The target is a DUF4399 domain-containing protein from Gammaproteobacteria.

Target sequence: MDKTFKVKFGVEGIALAPAGDQTANTGHHHLLIDVDQLPAENLPIPMDANHLHFGKAQTETEVTLTPGKHTLQLELGDKNHVPFNPVIVSKKITVTVK

Starting antibody Fv, with VH and VL each numbered sequentially: VH: QVQLVQSGPEVKKPGASVKVSCKASGYTFALRHISWVRQAPGQGLEWLGWILPGNGKTNYAQKFQGRVTMTTDTSTSTASMELRSLRSDDTAVYYCARRMILEVDPDGKYSPRNGAPWGQGTLVTVSS VL: DIQMTQSPVSLSASVGDRVTITCRASQSVGKSLNWYQQKPGRAPKLLIYYGNNLNTGGPSRFSGRGSETEFSLTISSLQPEDFATYYCQQFYDDPWTFGQGTKLEIK

Computed backbone of the complex, before any changes:
Amino acid sequence: MDKTFKVKFGVEGIALAPAGDQTANTGHHHLLIDVDQLPAENLPIPMDANHLHFGKAQTETEVTLTPGKHTLQLELGDKNHVPFNPVIVSKKITVTVK
Amino acid sequence: QVQLVQSGPEVKKPGASVKVSCKASGYTFALRHISWVRQAPGQGLEWLGWILPGNGKTNYAQKFQGRVTMTTDTSTSTASMELRSLRSDDTAVYYCARRMILEVDPDGKYSPRNGAPWGQGTLVTVSS
Amino acid sequence: DIQMTQSPVSLSASVGDRVTITCRASQSVGKSLNWYQQKPGRAPKLLIYYGNNLNTGGPSRFSGRGSETEFSLTISSLQPEDFATYYCQQFYDDPWTFGQGTKLEIK
């Protein structure tokens, strides 16, 4: 049975901004779910069930996961969903859903 | 344990070409840029460009447009830089380098994930 | 291209001294600035990354400060192994550009 729980975005020093905001040093959170390898540099971060984009200045979200072990990690993308240079990520965490 | 291991030193005459290689390990080669930087004796550091191995896209510094070609072989995780029409002022140590990945903890502290690795350098000497 | 200007070009100092090296960018680079230490015959070694973060294993006497166009590297109490050439580097935009270097010599 899937369980829903809250994920807080822990990337300090990086302002949350809506998608398409061209303010320098402003990044949008992309939540990577069960993603082993960071997306390619210089290309948009995928947007699918394993790559969720949060462009409305959210500081947290609710995530529903199937039973088992999952990994969660945040990556910052620019207004065009391209990873920053340098690439900026949170630590990858493991959660277990019973 | 990202590693970039470069080919050995080269001695060339003016007008020739040189190809320096850089073998990568410890990460997914196709997904990360490889940059090339050089340092002439007693001088500062100069960027030549980058290549993204997965799609072969390049960005060359304007000074080197027309003289430099960067390529990769993903089956061997090897990046190569060829500099043509060599001159004596192309004598330098040539480095490959990968871009940095920064990891941020919940307290807002940054740490480099796998550092910002550079190859050991390849001396290219251009003399008649 | 973003020009990086280091000051001073060279510096003589004694063990135990506090020294500060500055780096000015011709336009804003945010915090996208690294400091490297290079000893003769060796590759540059990353010392400070992203403006003010000490690289793993680096001595705590090194600190970075600044953002946008003005950056500094401070060594709070010089040690014999700190005599080297120091470079700043912006990575905000292509091409990567480096300061001309600051050679730190024993007095």

Every structure and outcome here is a computer prediction, and none comes from an experiment.

## Candidate 1

The starting design is the first template, the running best. Its VH L102 packs on target P86 and I88 and pairs backbones with V87 and V89, while VL F91 rests against target N85 and P86. What do VH L102D and VL F91Y do together?

Result: The candidate is predicted to bind far worse, with no reliable pose. Charge on a hydrophobic patch is a plausible cause, though neither swap is isolated.

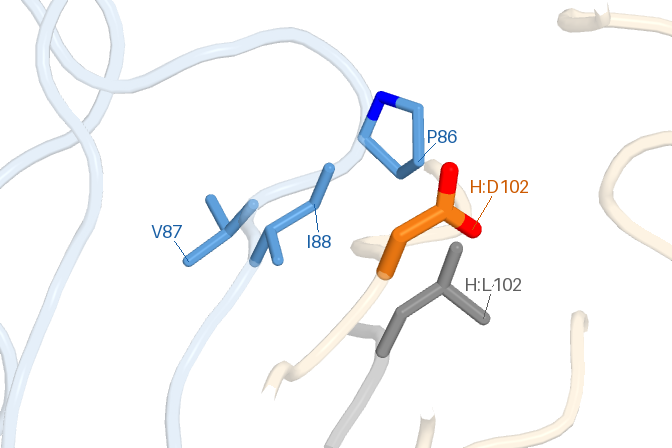
VH L102D overlaid on the template's pose near target P86, V87 and I88, with old side chains gray, new ones orange and target residues blue. Only one of the repeated predictions is pictured each time, with dashes for its possible hydrogen bonds; a bond that most other predictions lack is treated as absent in the text.

## Candidate 2

VL S32 grazes target N85 and P86. What if VL S32D accompanies VH L102I?

Result: Predicted binding is much worse, and placement is uncertain. Isoleucine's branching near the backbone or the new charge could be responsible.

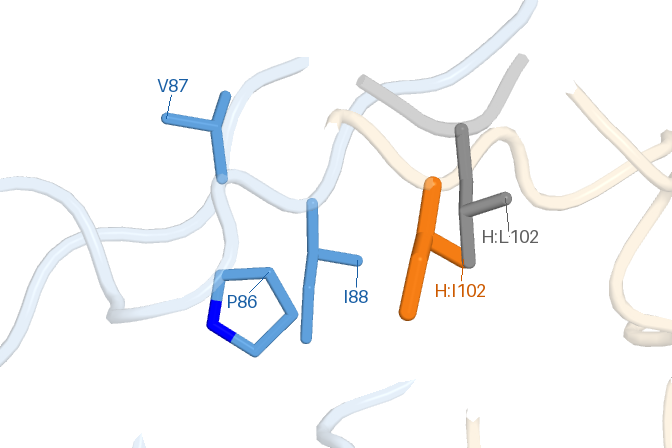
VH L102I beside target P86, V87 and I88.

## Candidate 3

VH I101 packs against target L38 and V87. How does VH I101M fare?

Result: This is a far poorer predicted binder, lacking a dependable pose. Methionine is also hydrophobic, so the site probably depends on isoleucine's compact, branched shape.

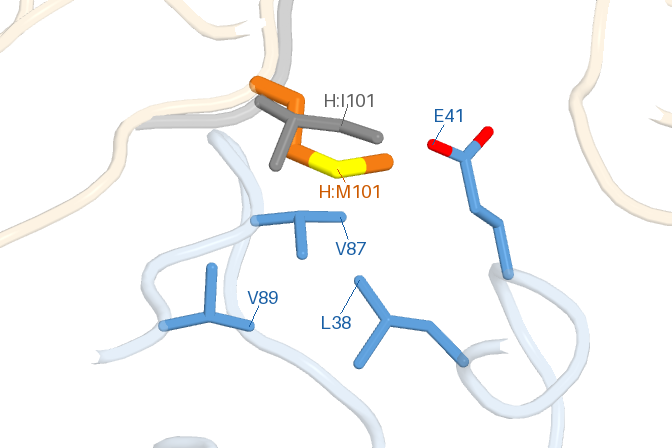
VH I101M among target L38, E41, V87 and V89.

## Candidate 4

VH D107 only brushes target E12. What happens with VH D107Y plus VH L102F, over target P86 and I88?

Result: The pair is expected to be a weaker binder and has no trustworthy pose. Every replacement of VH L102 has lost ground, suggesting leucine fits best, but each came with another swap.

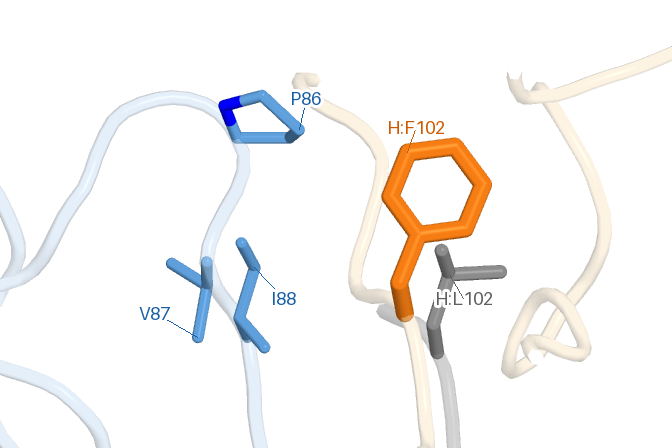
VH L102F beside target P86, V87 and I88.

## Candidate 5

VH T28 hydrogen-bonds to target Q37, and VH Y110 skims target E12 and I88. What follows from VH T28L and VH Y110H?

Result: Predicted binding falls sharply, leaving no clear pose. Leucine cannot make threonine's side-chain hydrogen bond, though either swap may matter.

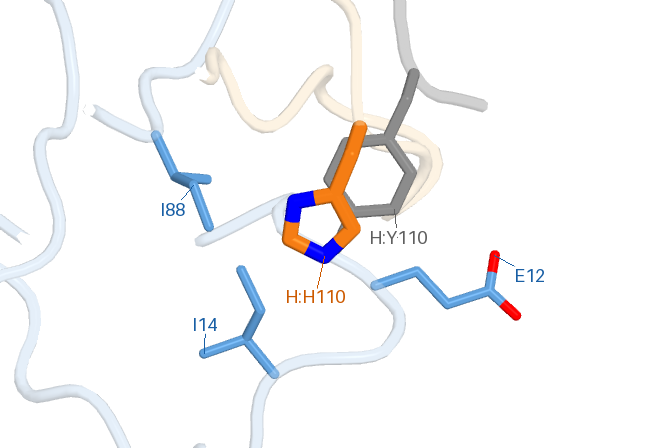
VH Y110H overlaid on the template's pose near target E12, I14 and I88.

## Candidate 6

VL F91 lays its ring on target N85 and P86, and its backbone bonds to N85. What does VL F91T change?

Result: It is predicted to bind about as well, so the template stays. Threonine gives up target P86 but adds a hydrogen bond to the N85 backbone, perhaps an even trade.

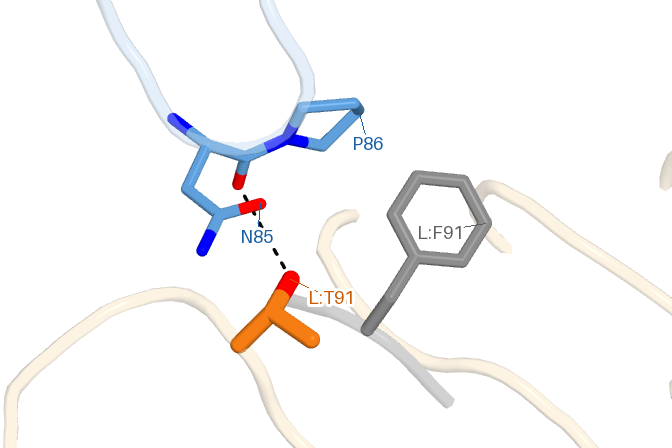
VL F91T beside target N85 and P86.

## Candidate 7

VH P106 has no lasting target contact. What if VH P106F joins VL F91T?

Result: This is a better predicted binder, and both swaps enter the template. VH F106 packs on target V11, and VH M100 gains a backbone bond to target V87. Since VL F91T alone was neutral, the new hydrophobic ring probably drives the gain.

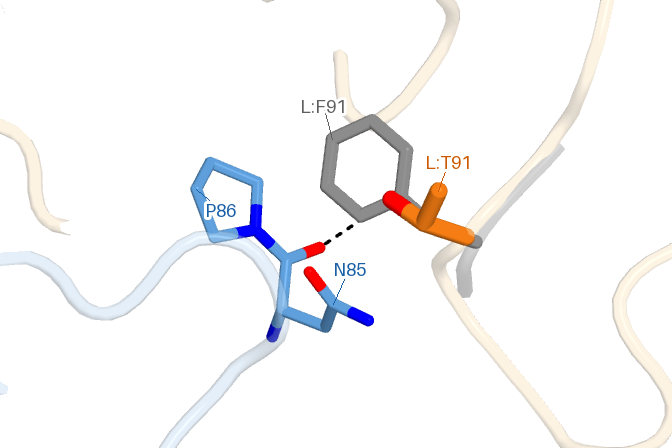
VL F91T near target N85 and P86, with the old binder overlaid on the new pose.

## Candidate 8

VL S28 hydrogen-bonds to target N25. How does VL S28E compare?

Result: Predicted binding is essentially unchanged, and the swap is not kept. Glutamate makes no persistent contact, while VH Y110 gains a bond to target D21. The serine's bond seems dispensable.

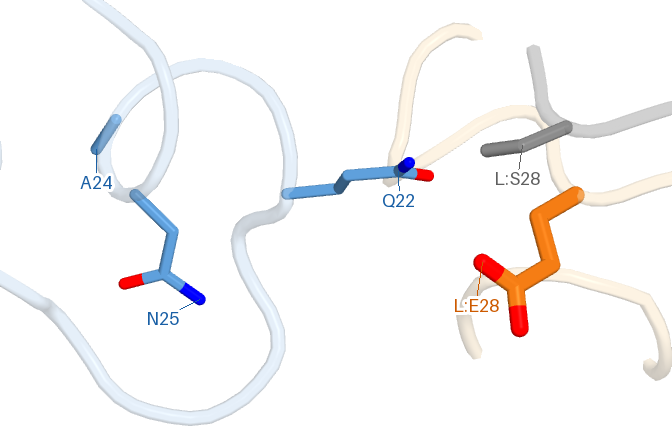
VL S28E near target Q22, A24 and N25.

## Candidate 9

VH K57 just reaches target L43. What about VH K57R?

Result: The candidate is expected to bind much like the template, which stands. Arginine keeps the charge and the glancing contact, so little likely changes.

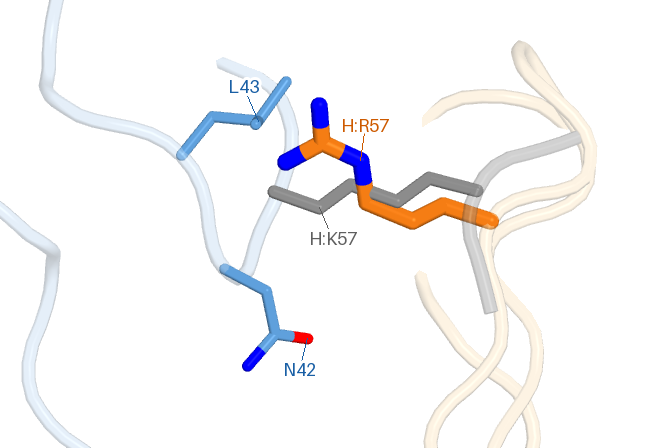
VH K57R near target N42 and L43.

## Candidate 10

VH R113 lightly touches target L38, Q73 and V89, and VL T91 bonds to the backbone of target N85. What do VH R113T and VL T91G bring?

Result: A much weaker binder is expected, with no settled pose. Glycine removes the side chain facing target N85 and may loosen the loop, but the arginine's loss could also count.

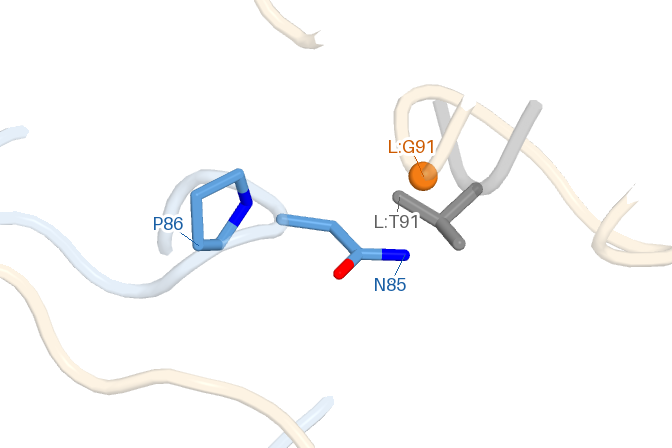
VL T91G beside target N85 and P86.

## Candidate 11

VH R32 forms a salt bridge with target E41 and bonds to the backbone of L38 and P39. VH L52 packs on target L43. How do VH R32M and VH L52Y fare?

Result: They are predicted to bind far worse, and the pose is unresolved. Methionine cannot replace arginine's polar network, and tyrosine may add crowding.

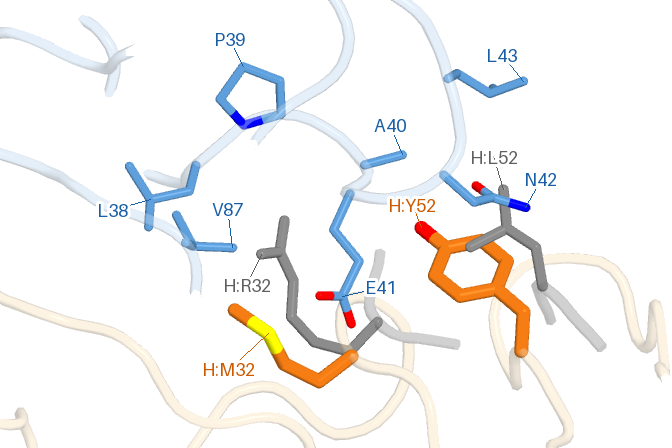
VH R32M and VH L52Y along target L38 to L43 and V87.

## Candidate 12

VH H33 packs on target N42 and bonds through its backbone to E41, while VH E103 lies against target K91. What comes of VH H33Y with VH E103D?

Result: The pair makes a much poorer predicted binder, with no credible pose. Tyrosine may be too large, or aspartate too short.

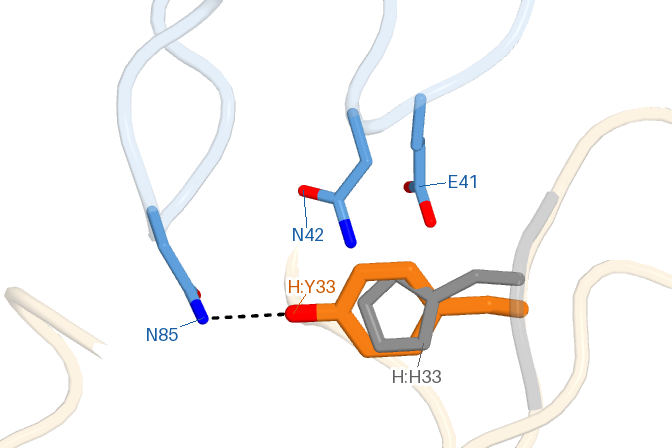
VH H33Y near target E41, N42 and N85.

## Candidate 13

With VH R32 holding target E41 and VH K57 at the rim by target L43, what do VH R32L and VH K57G do?

Result: Again a far weaker binder is expected, without a firm pose. Both candidates lacking VH R32 fare badly, which points to its charge and hydrogen bonds, though neither isolates it.

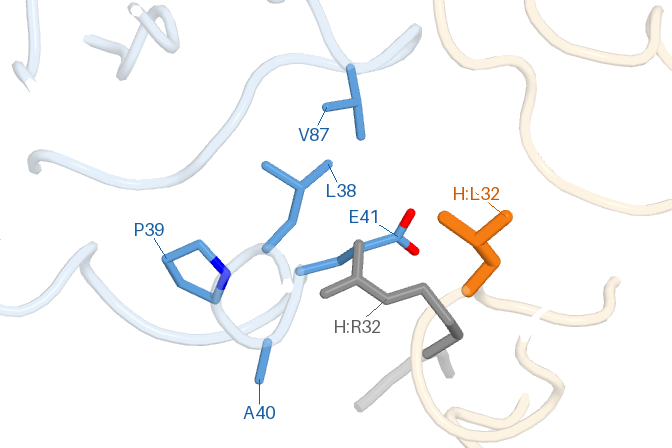
VH R32L near target L38 to E41 and V87.

## Candidate 14

The ring of VH H33 rests on target N42. What does VH H33I do alone?

Result: It is predicted to bind better and becomes the template. Isoleucine keeps the backbone bond and packs on target E41 as well as N42. A snugger fit may outweigh the contacts lost elsewhere with target F84, N85 and P86.

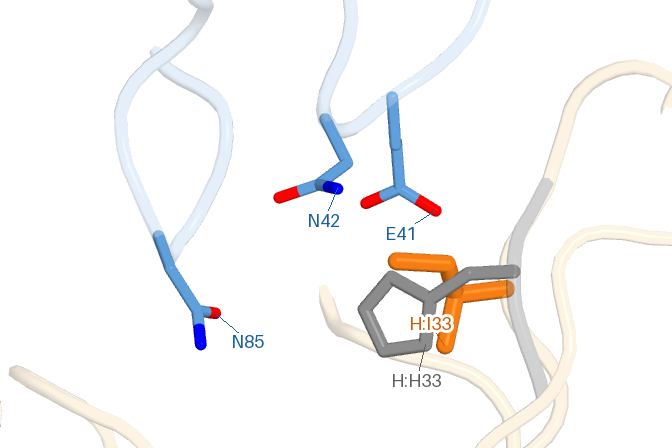
VH H33I near target E41, N42 and N85.

## Candidate 15

VH Y110 now packs on target P18 and I88 and hydrogen-bonds to D21, and VH L52 meets target L43. What about VH Y110V with VH L52I?

Result: Predicted binding is far worse. Valine packs only on target A19, isoleucine leaves L43, and the VH M100 backbone bond to target V87 disappears. Both new side chains probably lack the needed reach.

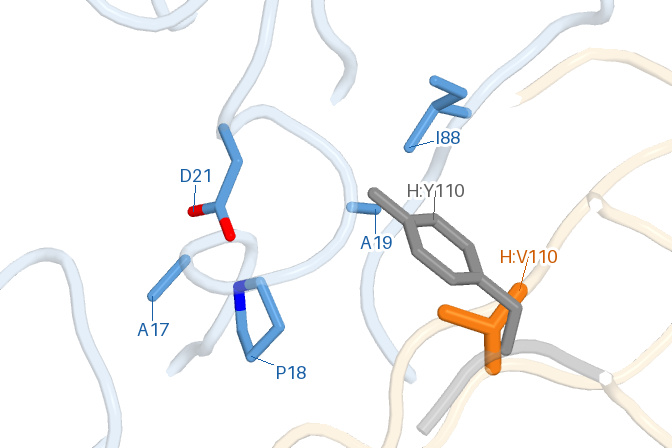
VH Y110V near target A17, P18, A19, D21 and I88.

## Candidate 16

VH L31 packs on target Q37 and A40 and pairs backbones with E41, while VH D105 grazes target K91. What follows from VH L31Y and VH D105E?

Result: The candidate is a far poorer predicted binder and cannot be placed reliably. Tyrosine's bulk might disturb the backbone pairing, though the swaps are not separated.

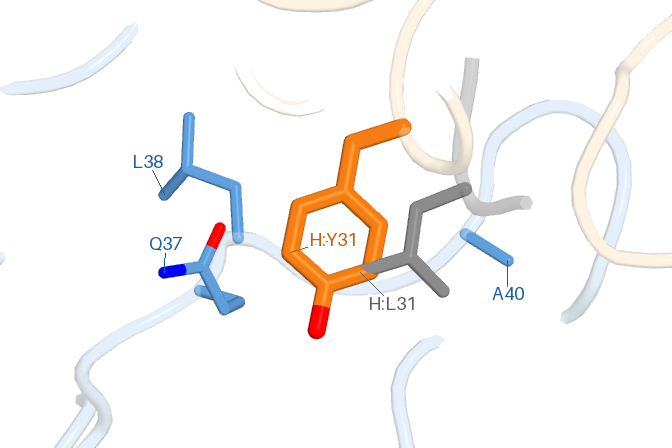
VH L31Y overlaid on the template's pose near target Q37, L38 and A40.

## Candidate 17

VH V104 and VL T91 make backbone hydrogen bonds to target V89 and N85, respectively. What happens with VH V104W and VL T91Q?

Result: This is expected to be a stronger binder, and both swaps are carried forward. Tryptophan nestles among target A15 to P18, H29, L74, L76 and I88 to S90. It hydrogen-bonds to the backbone of A15 and L16, and its own backbone now pairs with target K91 too. Glutamine keeps the bond to target N85 and packs on P86. Filling a largely hydrophobic pocket is the likely reason, although neither swap is tested alone.

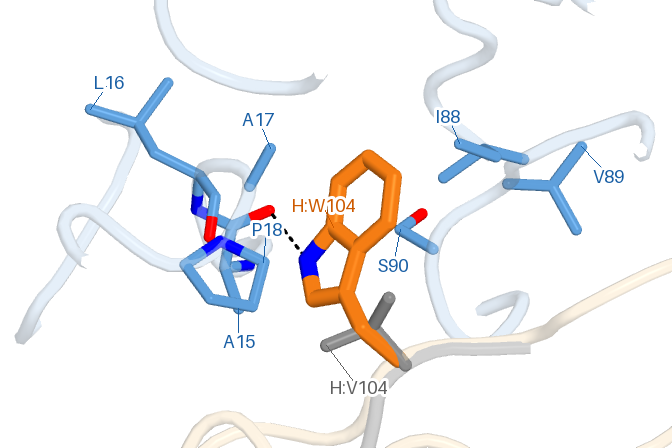
VH V104W among target A15 to P18 and I88 to S90.

## Candidate 18

VH R99 packs on target E41 and N85, and VH M100 pairs backbones with target V87. How do VH R99K and VH M100R fare?

Result: They are predicted to bind worse. Lysine bonds to target N85, but the backbone pairing at VH 100 is lost, as is the salt bridge from VH R32 to target E41. The swaps seem to unsettle neighbouring anchors.

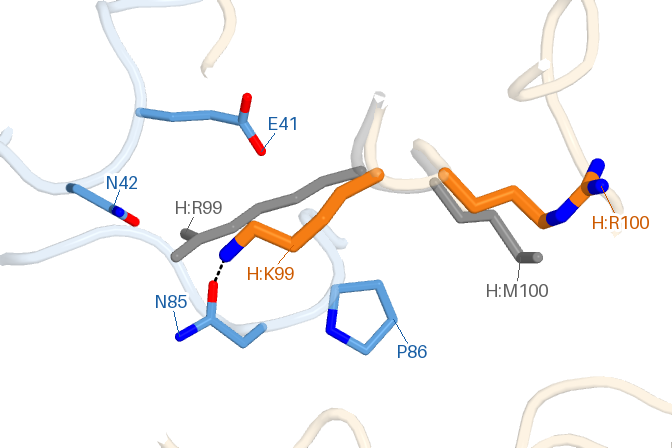
VH R99K and VH M100R near target E41, N42, N85 and P86.

## What this target wants

The best design is candidate 17, carrying VH H33I, VH V104W, VH P106F and VL F91Q. It is a far better predicted binder than the start, with moderate confidence in its modelled interface.

Final sequence: VH: QVQLVQSGPEVKKPGASVKVSCKASGYTFALRIISWVRQAPGQGLEWLGWILPGNGKTNYAQKFQGRVTMTTDTSTSTASMELRSLRSDDTAVYYCARRMILEWDFDGKYSPRNGAPWGQGTLVTVSS VL: DIQMTQSPVSLSASVGDRVTITCRASQSVGKSLNWYQQKPGRAPKLLIYYGNNLNTGGPSRFSGRGSETEFSLTISSLQPEDFATYYCQQQYDDPWTFGQGTKLEIK

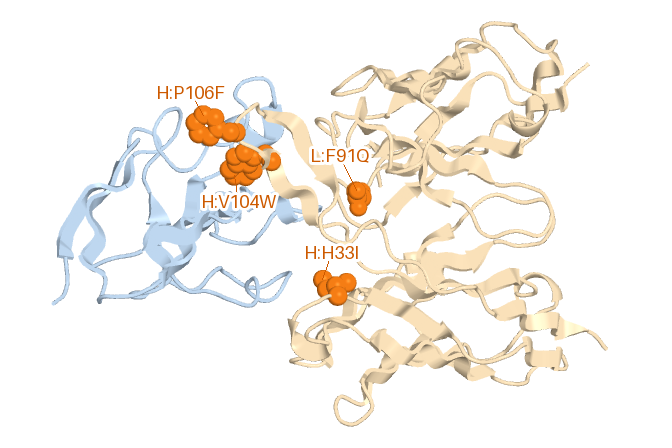
The final complex, with the target pale blue, the binder pale orange and side chains that differ from the start as orange spheres.

The predictions favor a CDR-H3 that pairs backbones with target V87 to K91, using VH I101 and VH L102 for hydrophobic packing. They also favor aromatic side chains along that loop: VH W104 in the pocket by target L74 and L76, VH F106 on target V11, and VH Y110 reaching target P18 and D21.

At target E41, they favor the positive charge and hydrogen bonds of VH R32, flanked by aliphatic VH L31 and VH I33, with VH R99 nearby. VL 91 accepts varied side chains against target N85, while VL 28 and VH 57 each tolerate a swap without gain.

They argue against methionine at VH 101. More tentatively, since these swaps came in pairs, they discourage replacing VH R32 or VH L102, shrinking VH Y110, and placing tyrosine at VH 31 or 33 or glycine at VL 91.